Designing a nanobody against pregnancy-specific beta-1-glycoprotein 5

The target is the Ig-like V-type domain of human pregnancy-specific beta-1-glycoprotein 5: QVTIEALPPKVSEGKDVLLLVHNLPQNLAGYIWYKGQLMDLYHYITSYVVDGQINIYGPAYTGRETVYSNASLLIQNVTREDAGSYTLHIIKRGDRTRGVTGYFTFNLYL

The starting nanobody, numbered sequentially along its chain: DVQLQASGGGSVQAGGSLRLSCVASQNITDFILMGWYRQVPGSQRERVALIYNSNLNYAGSVEGRFTISRDNAKNSIYLQMNNLKPEDSAVYYCRAADFWDYWGQGTQVTVSS

Co-folded model of the target and the binder:
Amino acid sequence: QVTIEALPPKVSEGKDVLLLVHNLPQNLAGYIWYKGQLMDLYHYITSYVVDGQINIYGPAYTGRETVYSNASLLIQNVTREDAGSYTLHIIKRGDRTRGVTGYFTFNLYL
Amino acid sequence: DVQLQASGGGSVQAGGSLRLSCVASQNITDFILMGWYRQVPGSQRERVALIYNSNLNYAGSVEGRFTISRDNAKNSIYLQMNNLKPEDSAVYYCRAADFWDYWGQGTQVTVSS
Repeated sequence: QVTIEALPPKVSEGKDVLLLVHNLPQNLAGYIWYKGQLMDLYHYITSYVVDGQINIYGPAYTGRETVYSNASLLIQNVTREDAGSYTLHIIKRGDRTRGVTGYFTFNLYL
Repeated sequence: DVQLQASGGGSVQAGGSLRLSCVASQNITDFILMGWYRQVPGSQRERVALIYNSNLNYAGSVEGRFTISRDNAKNSIYLQMNNLKPEDSAVYYCRAADFWDYWGQGTQVTVSS
């Protein structure tokens, strides 16, 4: 079961937050981060493709996000627009094999 | 369902060229990534070339000899294969990814010495 937590758990505007991913599958083909609860190209932030160790950036990428090989997402200099829901979709290896999706929501403090 | 139809394979002597085509059943701008893989019997499929956004990625064994390209209007990607070697003989598969990992049926390339 993939889970996500914020570090720090309470983040203020202008600070950094790490969306730390736990229980990442061992046989994944890659993963995709989306802003919001919809997994579409409009909300696509960034992805990682294991074959070739490739980072791919989408239309929702602001230049302040960094994705790590363990799927965790760092957001630097958080703004009010960054608050809200995030979706992580993990693509498992295999033609049309169903992946794993994790959801997370954070609010700004102060 | 996403369908990927690869074509353009065939037989050629070493040093020759071939161009592979892959037509998708839907708008390829909807995919995060597309590319070409190849497989010889008894082995895993191996990456040949990937295209994503405006970036290209090649396996070291084909860099400088193969060129991947994309034509959004034709919902197609291509693999121009130059200076072919017997080691390039394989079934070449088209791949696309969004939420899921999609594969075409493949097209055979045979390079004779």

All structures and binding effects here are model predictions, not experimental findings.

1. The first mutation was D101->F in the binder's CDR3, where the aspartate made a backbone-to-backbone hydrogen bond with target R96. Predicted binding was far worse than that of the parent, the starting design. The variant could not be placed on the target with confidence. Phenylalanine has the same backbone groups as aspartate, so the likely trouble was the side chain, a bulky ring replacing a small acid beside an arginine-rich target loop.

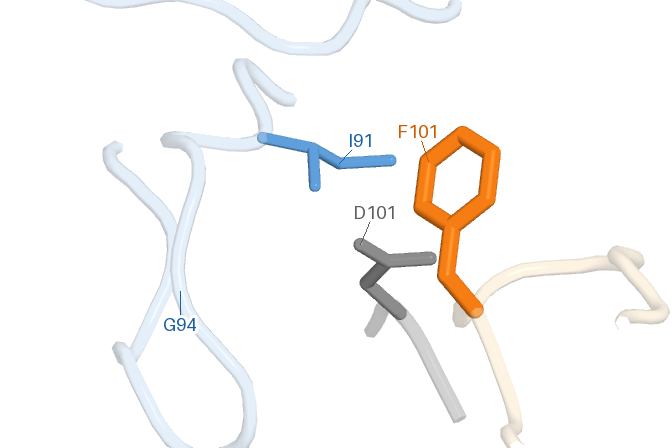
D101->F near target I91 and G94, with the old side chain in gray, the new one in orange and target residues in blue. In every panel, a dashed line is a polar contact in that particular model; the discussion ignores those that don't recur across predictions.

2. This variant combined L33->T in CDR1 with F99->L in CDR3. L33 had rested against target V49 and I56, while F99 touched target Y34 and M39 and hydrogen-bonded through its backbone to H89. The pair was predicted to help binding, and the variant became the parent. T33 only grazed the leucine's old partners, whereas L99 kept the phenylalanine's contacts and added packing against H89. A salt bridge from binder R95 to target D51 disappeared. Smaller side chains may have seated better, but this comparison could not divide the credit.

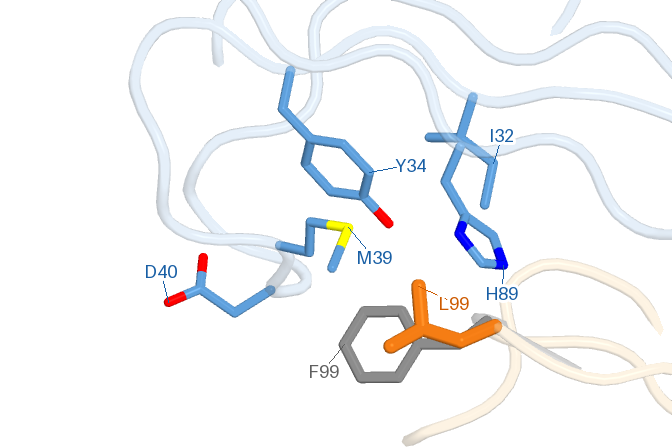
F99->L among target I32, Y34, M39 and H89.

3. Next came D101->H. In the new parent, the aspartate hydrogen-bonded to the backbone of target G94 as well as pairing with the backbone of R96. Checked in silico, this looked like a major downgrade, and no reliable binding mode emerged. Histidine is polar, but it is larger than aspartate and lacks its negative charge, so it probably could not reproduce the fit against G94.

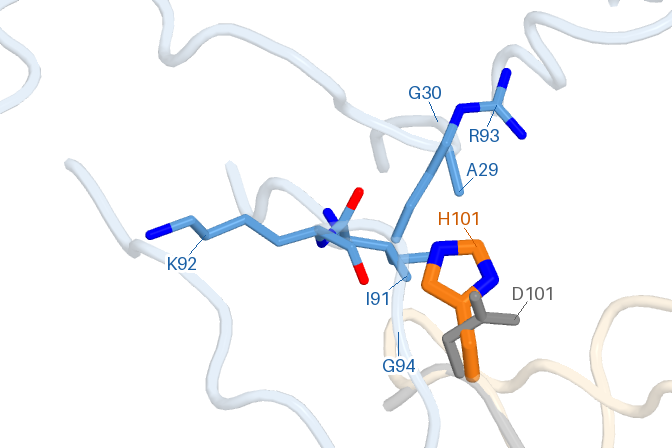
D101->H laid onto the parent's pose, near target I91, R93 and G94.

4. N57->R changed a CDR2 residue that lay against I54, on one of the target's strands. The computed takeaway was that binding deteriorated sharply. The modelled complex was too uncertain to read contacts from. A long, charged arginine may be a poor substitute for a compact, neutral residue beside a hydrophobic side chain.

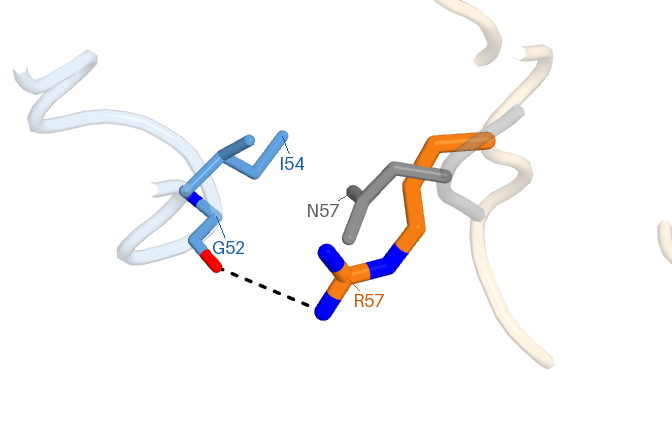
N57->R beside target G52 and I54.

5. Y102->P replaced a CDR3 tyrosine that leaned against target R96. The variant's expected binding fell far below the parent's, with no trustworthy placement on the target. An aromatic ring offers a broad surface for an arginine to lie along, and losing it is a plausible cause. Proline also restricts the backbone, which could have disturbed the neighboring D101.

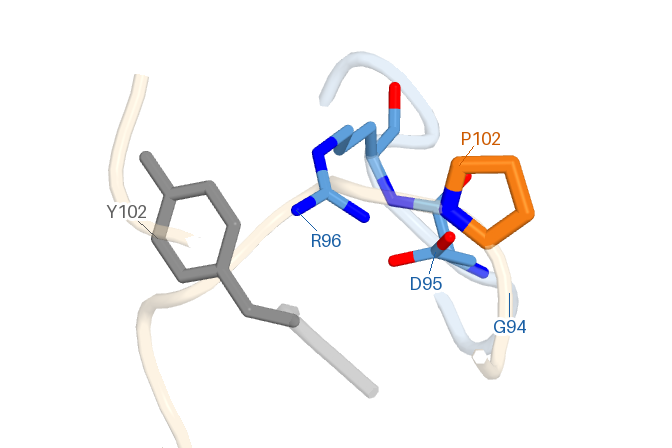
Y102->P laid onto the parent's pose, next to target G94, D95 and R96.

6. Y102->S exchanged the same tyrosine, the partner of target R96, for a small hydroxyl-bearing residue. This change was predicted to hurt binding badly, and again the binder found no convincing position. Serine imposes none of proline's backbone constraints, so the simplest explanation for both results was the missing ring.

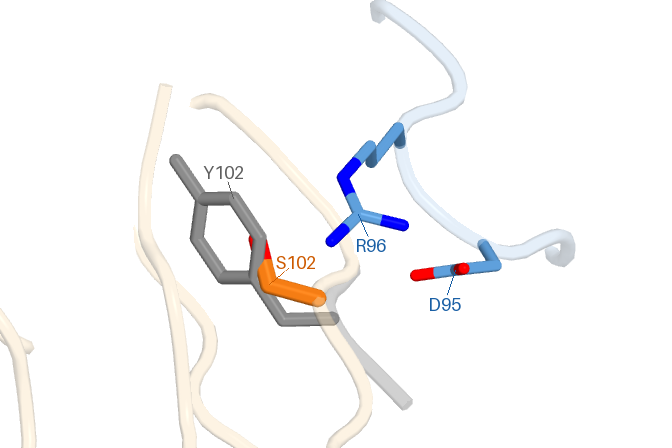
Y102->S next to target D95 and R96.

7. Y52->K altered the CDR2 tyrosine that covered target I54 and I56. In silico, it came out as a steep downgrade. No dependable complex was obtained. The two isoleucines form a greasy patch along a strand, and a flexible lysine would likely cover it poorly while bringing a charge that prefers water.

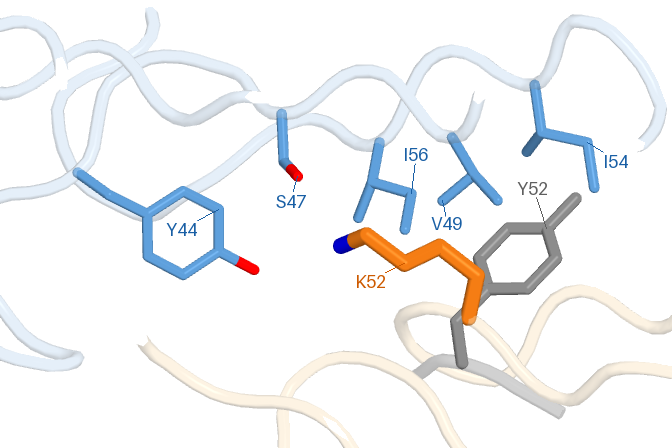
Y52->K laid onto the parent's pose, facing target V49, I54 and I56.

8. N57->Y and D101->K were made together. Binder N57 had touched target I54, and D101 had hydrogen-bonded to the backbones of target G94 and R96. The upshot was a large predicted loss of binding, with no credible docking arrangement. Lysine reversed the charge near target R93 and R96, and like the earlier substitutions at 101, it was larger than aspartate. That may have been enough, so the tyrosine's own effect remained unknown.

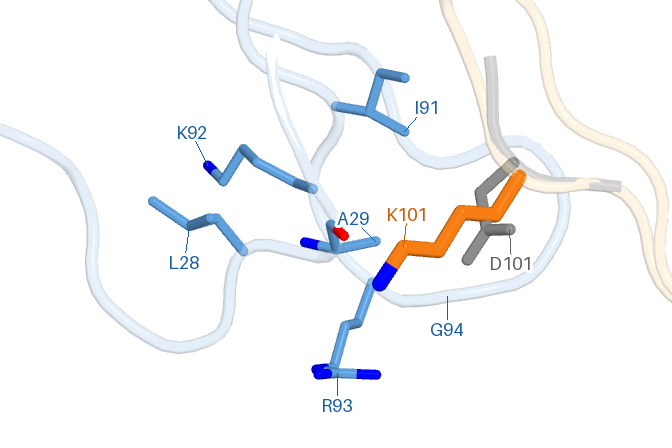
D101->K laid onto the parent's pose, near target I91, K92, R93 and G94.

9. This variant paired T33->S in CDR1 with N53->S in CDR2. Both original residues made only glancing contact, T33 with target V49 and I56, and N53 with target Y44, I56 and Y57. Modelled binding was much weaker than the parent's, and the binder's position was left unresolved. Such light contacts did not explain so large a drop. Either residue might help shape its own loop, but the two mutations were not separated.

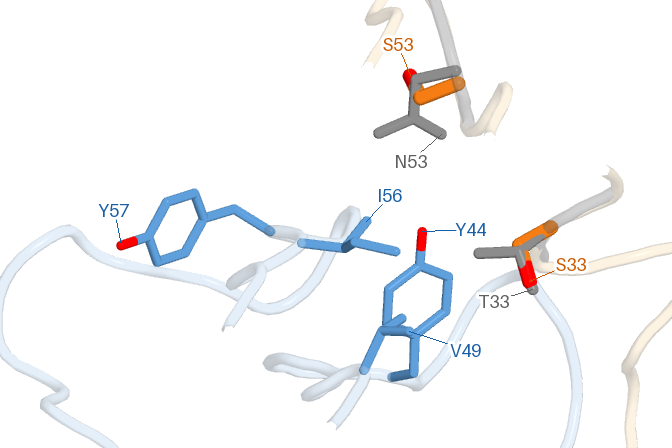
T33->S and N53->S laid onto the parent's pose, near target Y44, V49, I56 and Y57.

10. W100->F trimmed a CDR3 tryptophan that lay along target R96, T97 and R98. The change helped predicted binding and was carried forward. F100 stayed against R96 and T97 but gave up R98, so added contact did not account for the gain. Perhaps the smaller ring preserved the useful packing while fitting more easily beside the target loop.

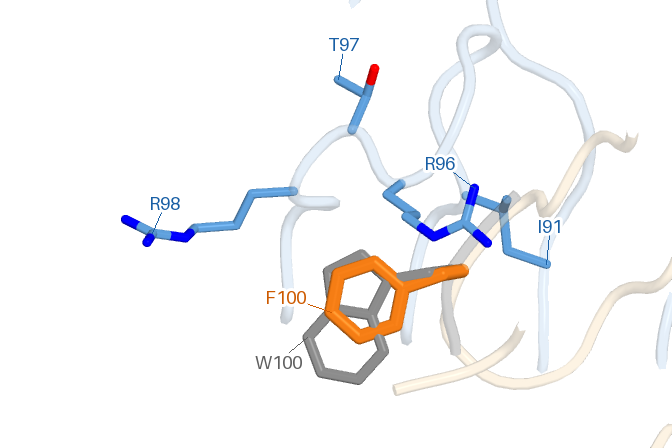
W100->F alongside target R96, T97 and R98.

11. I32->L swapped one isomer for another in CDR1, where the binder's isoleucine nestled against target I32, Y44 and I56. The computational check pointed to a severe downgrade. Leucine kept only the contact with target I32, and binder L99 also lost touch with target Y34. Since size and hydrophobicity hardly changed, shape was the likely cause: isoleucine branches closer to the backbone, which apparently suited this cluster.

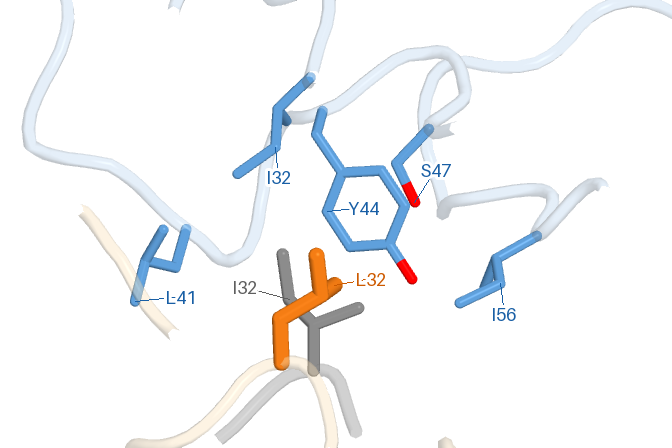
Binder I32->L among target I32, L41, Y44 and I56.

12. N53->F put a ring in place of the CDR2 asparagine that brushed target Y44, I56 and Y57. The verdict from modelling was that binding deteriorated. F53 reached target L41 and Y44, and the whole binder shifted. New contacts formed from binder R47, Y52 and A97 to target D51, V49 and I91, respectively. Meanwhile, binder I32 left target I56, Y52 left I54, and L99 left Y34. Accommodating the ring seemed to cost more in established packing than it returned.

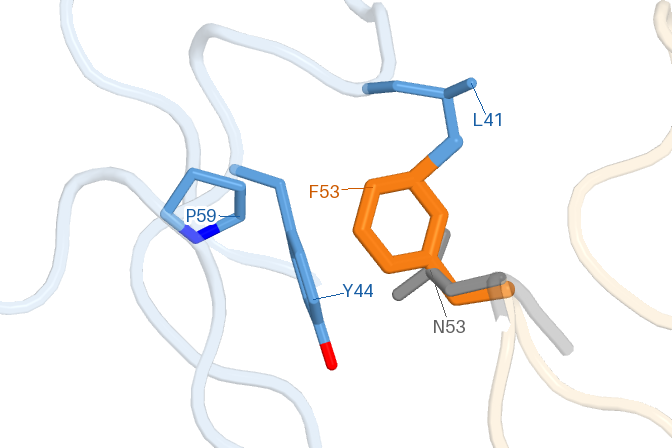
N53->F near target L41, Y44 and P59, with the parent laid onto the variant's pose.

13. Y52->K returned, this time with N57->L. Both original CDR2 residues touched target I54, and the tyrosine also reached I56. The variant was predicted to bind far less well than the parent and had no well-defined position on the target. Leucine might seem a natural neighbor for I54, but it did not rescue the lysine, which had already been damaging alone. Its individual effect could not be read.

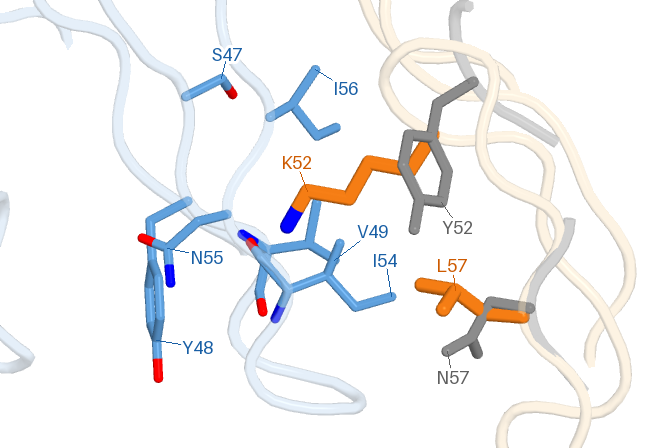
Y52->K and N57->L laid onto the parent's pose, near target V49, I54 and I56.

14. L99->F restored the starting residue in CDR3. The leucine had been in contact with target Y34, M39 and H89, with a backbone hydrogen bond to H89. The reversal hurt computed binding. Phenylalanine kept Y34, M39 and the hydrogen bond, but traded packing against H89 for contact with target D40. This isolated a preference for leucine, probably because its branched side chain fitted against H89 better than a flat ring did.

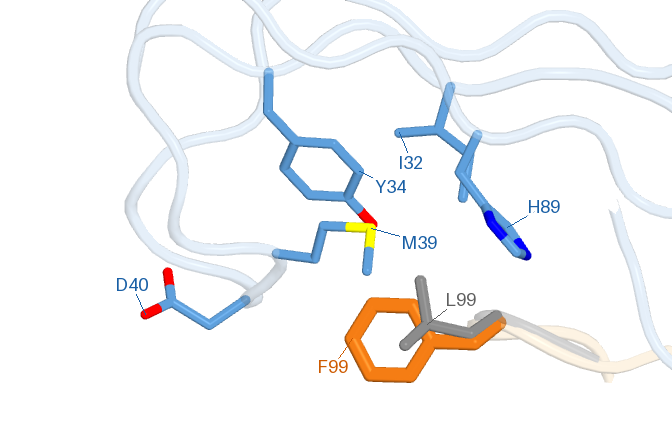
L99->F among target Y34, M39, D40 and H89.

15. N57->R was tried again, now in the parent carrying F100, where the asparagine still rested on target I54. The simulation showed a heavy downgrade, once more without a believable complex. The repeat suggested a local mismatch between arginine and this site, which the CDR3 change did nothing to relieve.

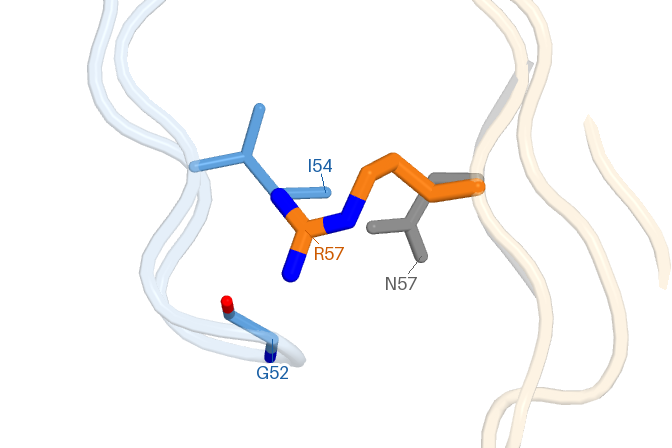
N57->R laid onto the parent's pose, beside target G52 and I54.

16. T33->L put the starting residue back in CDR1, replacing a threonine that only skimmed target V49 and I56. The takeaway was a decline in predicted binding. Leucine made firmer contact with V49, and binder R95 regained its salt bridge to target D51, though it also came close to the like-charged target R93. That repulsion may have contributed, but the contacts did not clearly explain the result. Threonine was preferred even though it touched less.

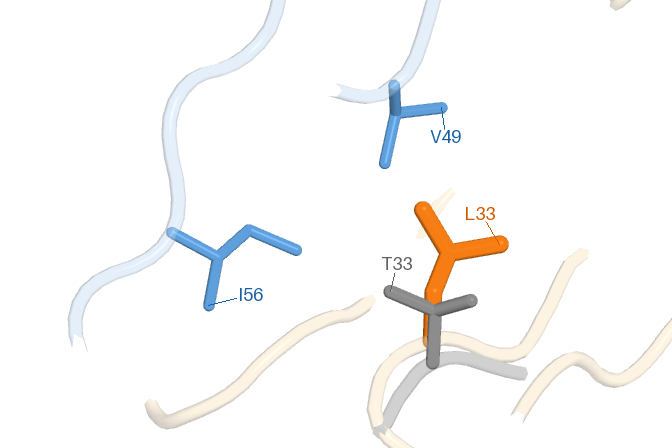
T33->L facing target V49 and I56.

17. A97->I enlarged a CDR3 alanine that had no consistent contact with the target. The mutation was predicted to help binding, and this variant became the parent. I97 reached target I91, and binder T33 settled against target V49. The salt bridge from binder R95 to target D51 returned, along with the close approach to R93. Those same charge contacts had accompanied a loss with T33->L, so the likelier source of the gain was hydrophobic packing in space that alanine had left empty.

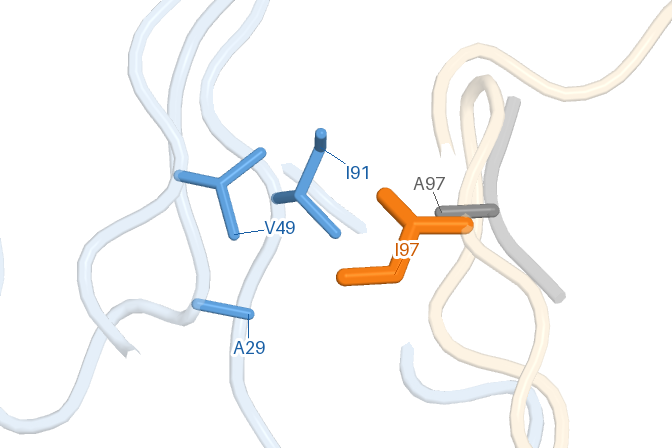
A97->I near target A29, V49 and I91.

18. I28->V shortened a CDR1 residue that made no lasting contact with the target. Computed binding was on par with the parent's, and the parent was kept. Valine did not engage the target either, consistent with a position outside the interface that tolerated losing one carbon.

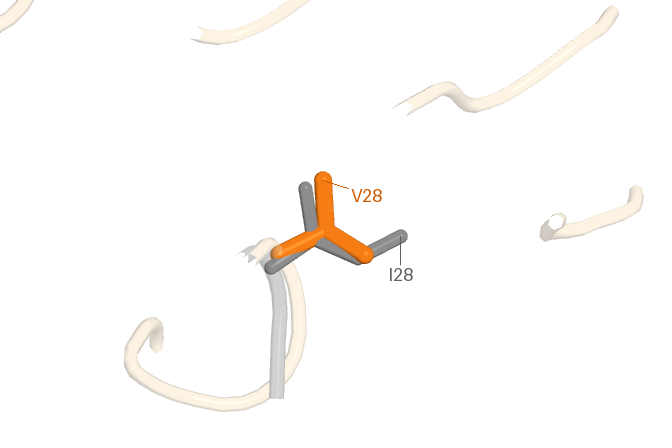
I28->V, with no target residue close enough to be drawn.

The best design overall was variant 17, carrying L33->T, A97->I, F99->L and W100->F. It had a confidently modelled interface and was predicted to bind far better than the starting nanobody.

Its sequence: DVQLQASGGGSVQAGGSLRLSCVASQNITDFITMGWYRQVPGSQRERVALIYNSNLNYAGSVEGRFTISRDNAKNSIYLQMNNLKPEDSAVYYCRAIDLFDYWGQGTQVTVSS

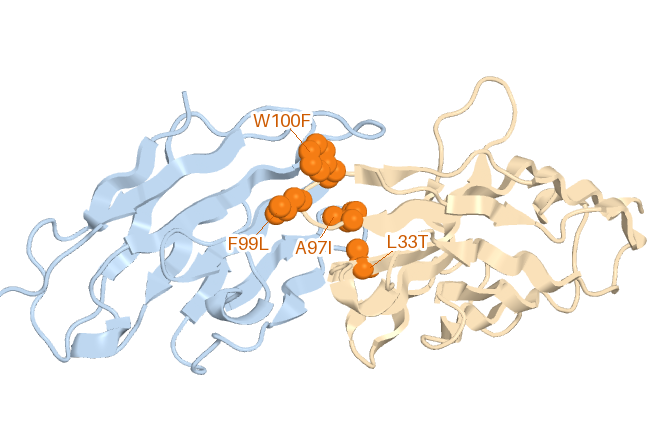
The final complex, with the target in pale blue, the binder in pale orange and side chains that differ from the start as orange spheres.

On the target's hydrophobic strands and nearby loops, the predictions favored closely fitted side chains. That meant binder isoleucine at 32 against target I32 and Y44, threonine at 33 against V49, and tyrosine at 52 over I54 and I56, with a compact asparagine at 57 beside I54. In CDR3, it meant isoleucine at 97 against target I91 and leucine at 99 against Y34, M39 and H89.

Along the target loop from G94 to T97, the predictions favored aspartate at binder position 101, hydrogen-bonded to the backbone and flanked by phenylalanine at 100 and tyrosine at 102. Binder framework residues V2 and W103 added backbone hydrogen bonds to target R96 and D95, while binder Y37 and R95 engaged target D51. Neither framework residue, nor Y37 or R95, was tested by mutation.

The modelled results argued against lysine at binder position 52, arginine at 57, larger non-acidic residues at 101, removing the ring at 102, and even leucine at 32. They also disfavored extra bulk at 33, 53, 99 and 100. Of the enlargements tested alone, only the one at 97 improved predicted binding, where a hydrophobic target residue lay just beyond the old side chain's reach.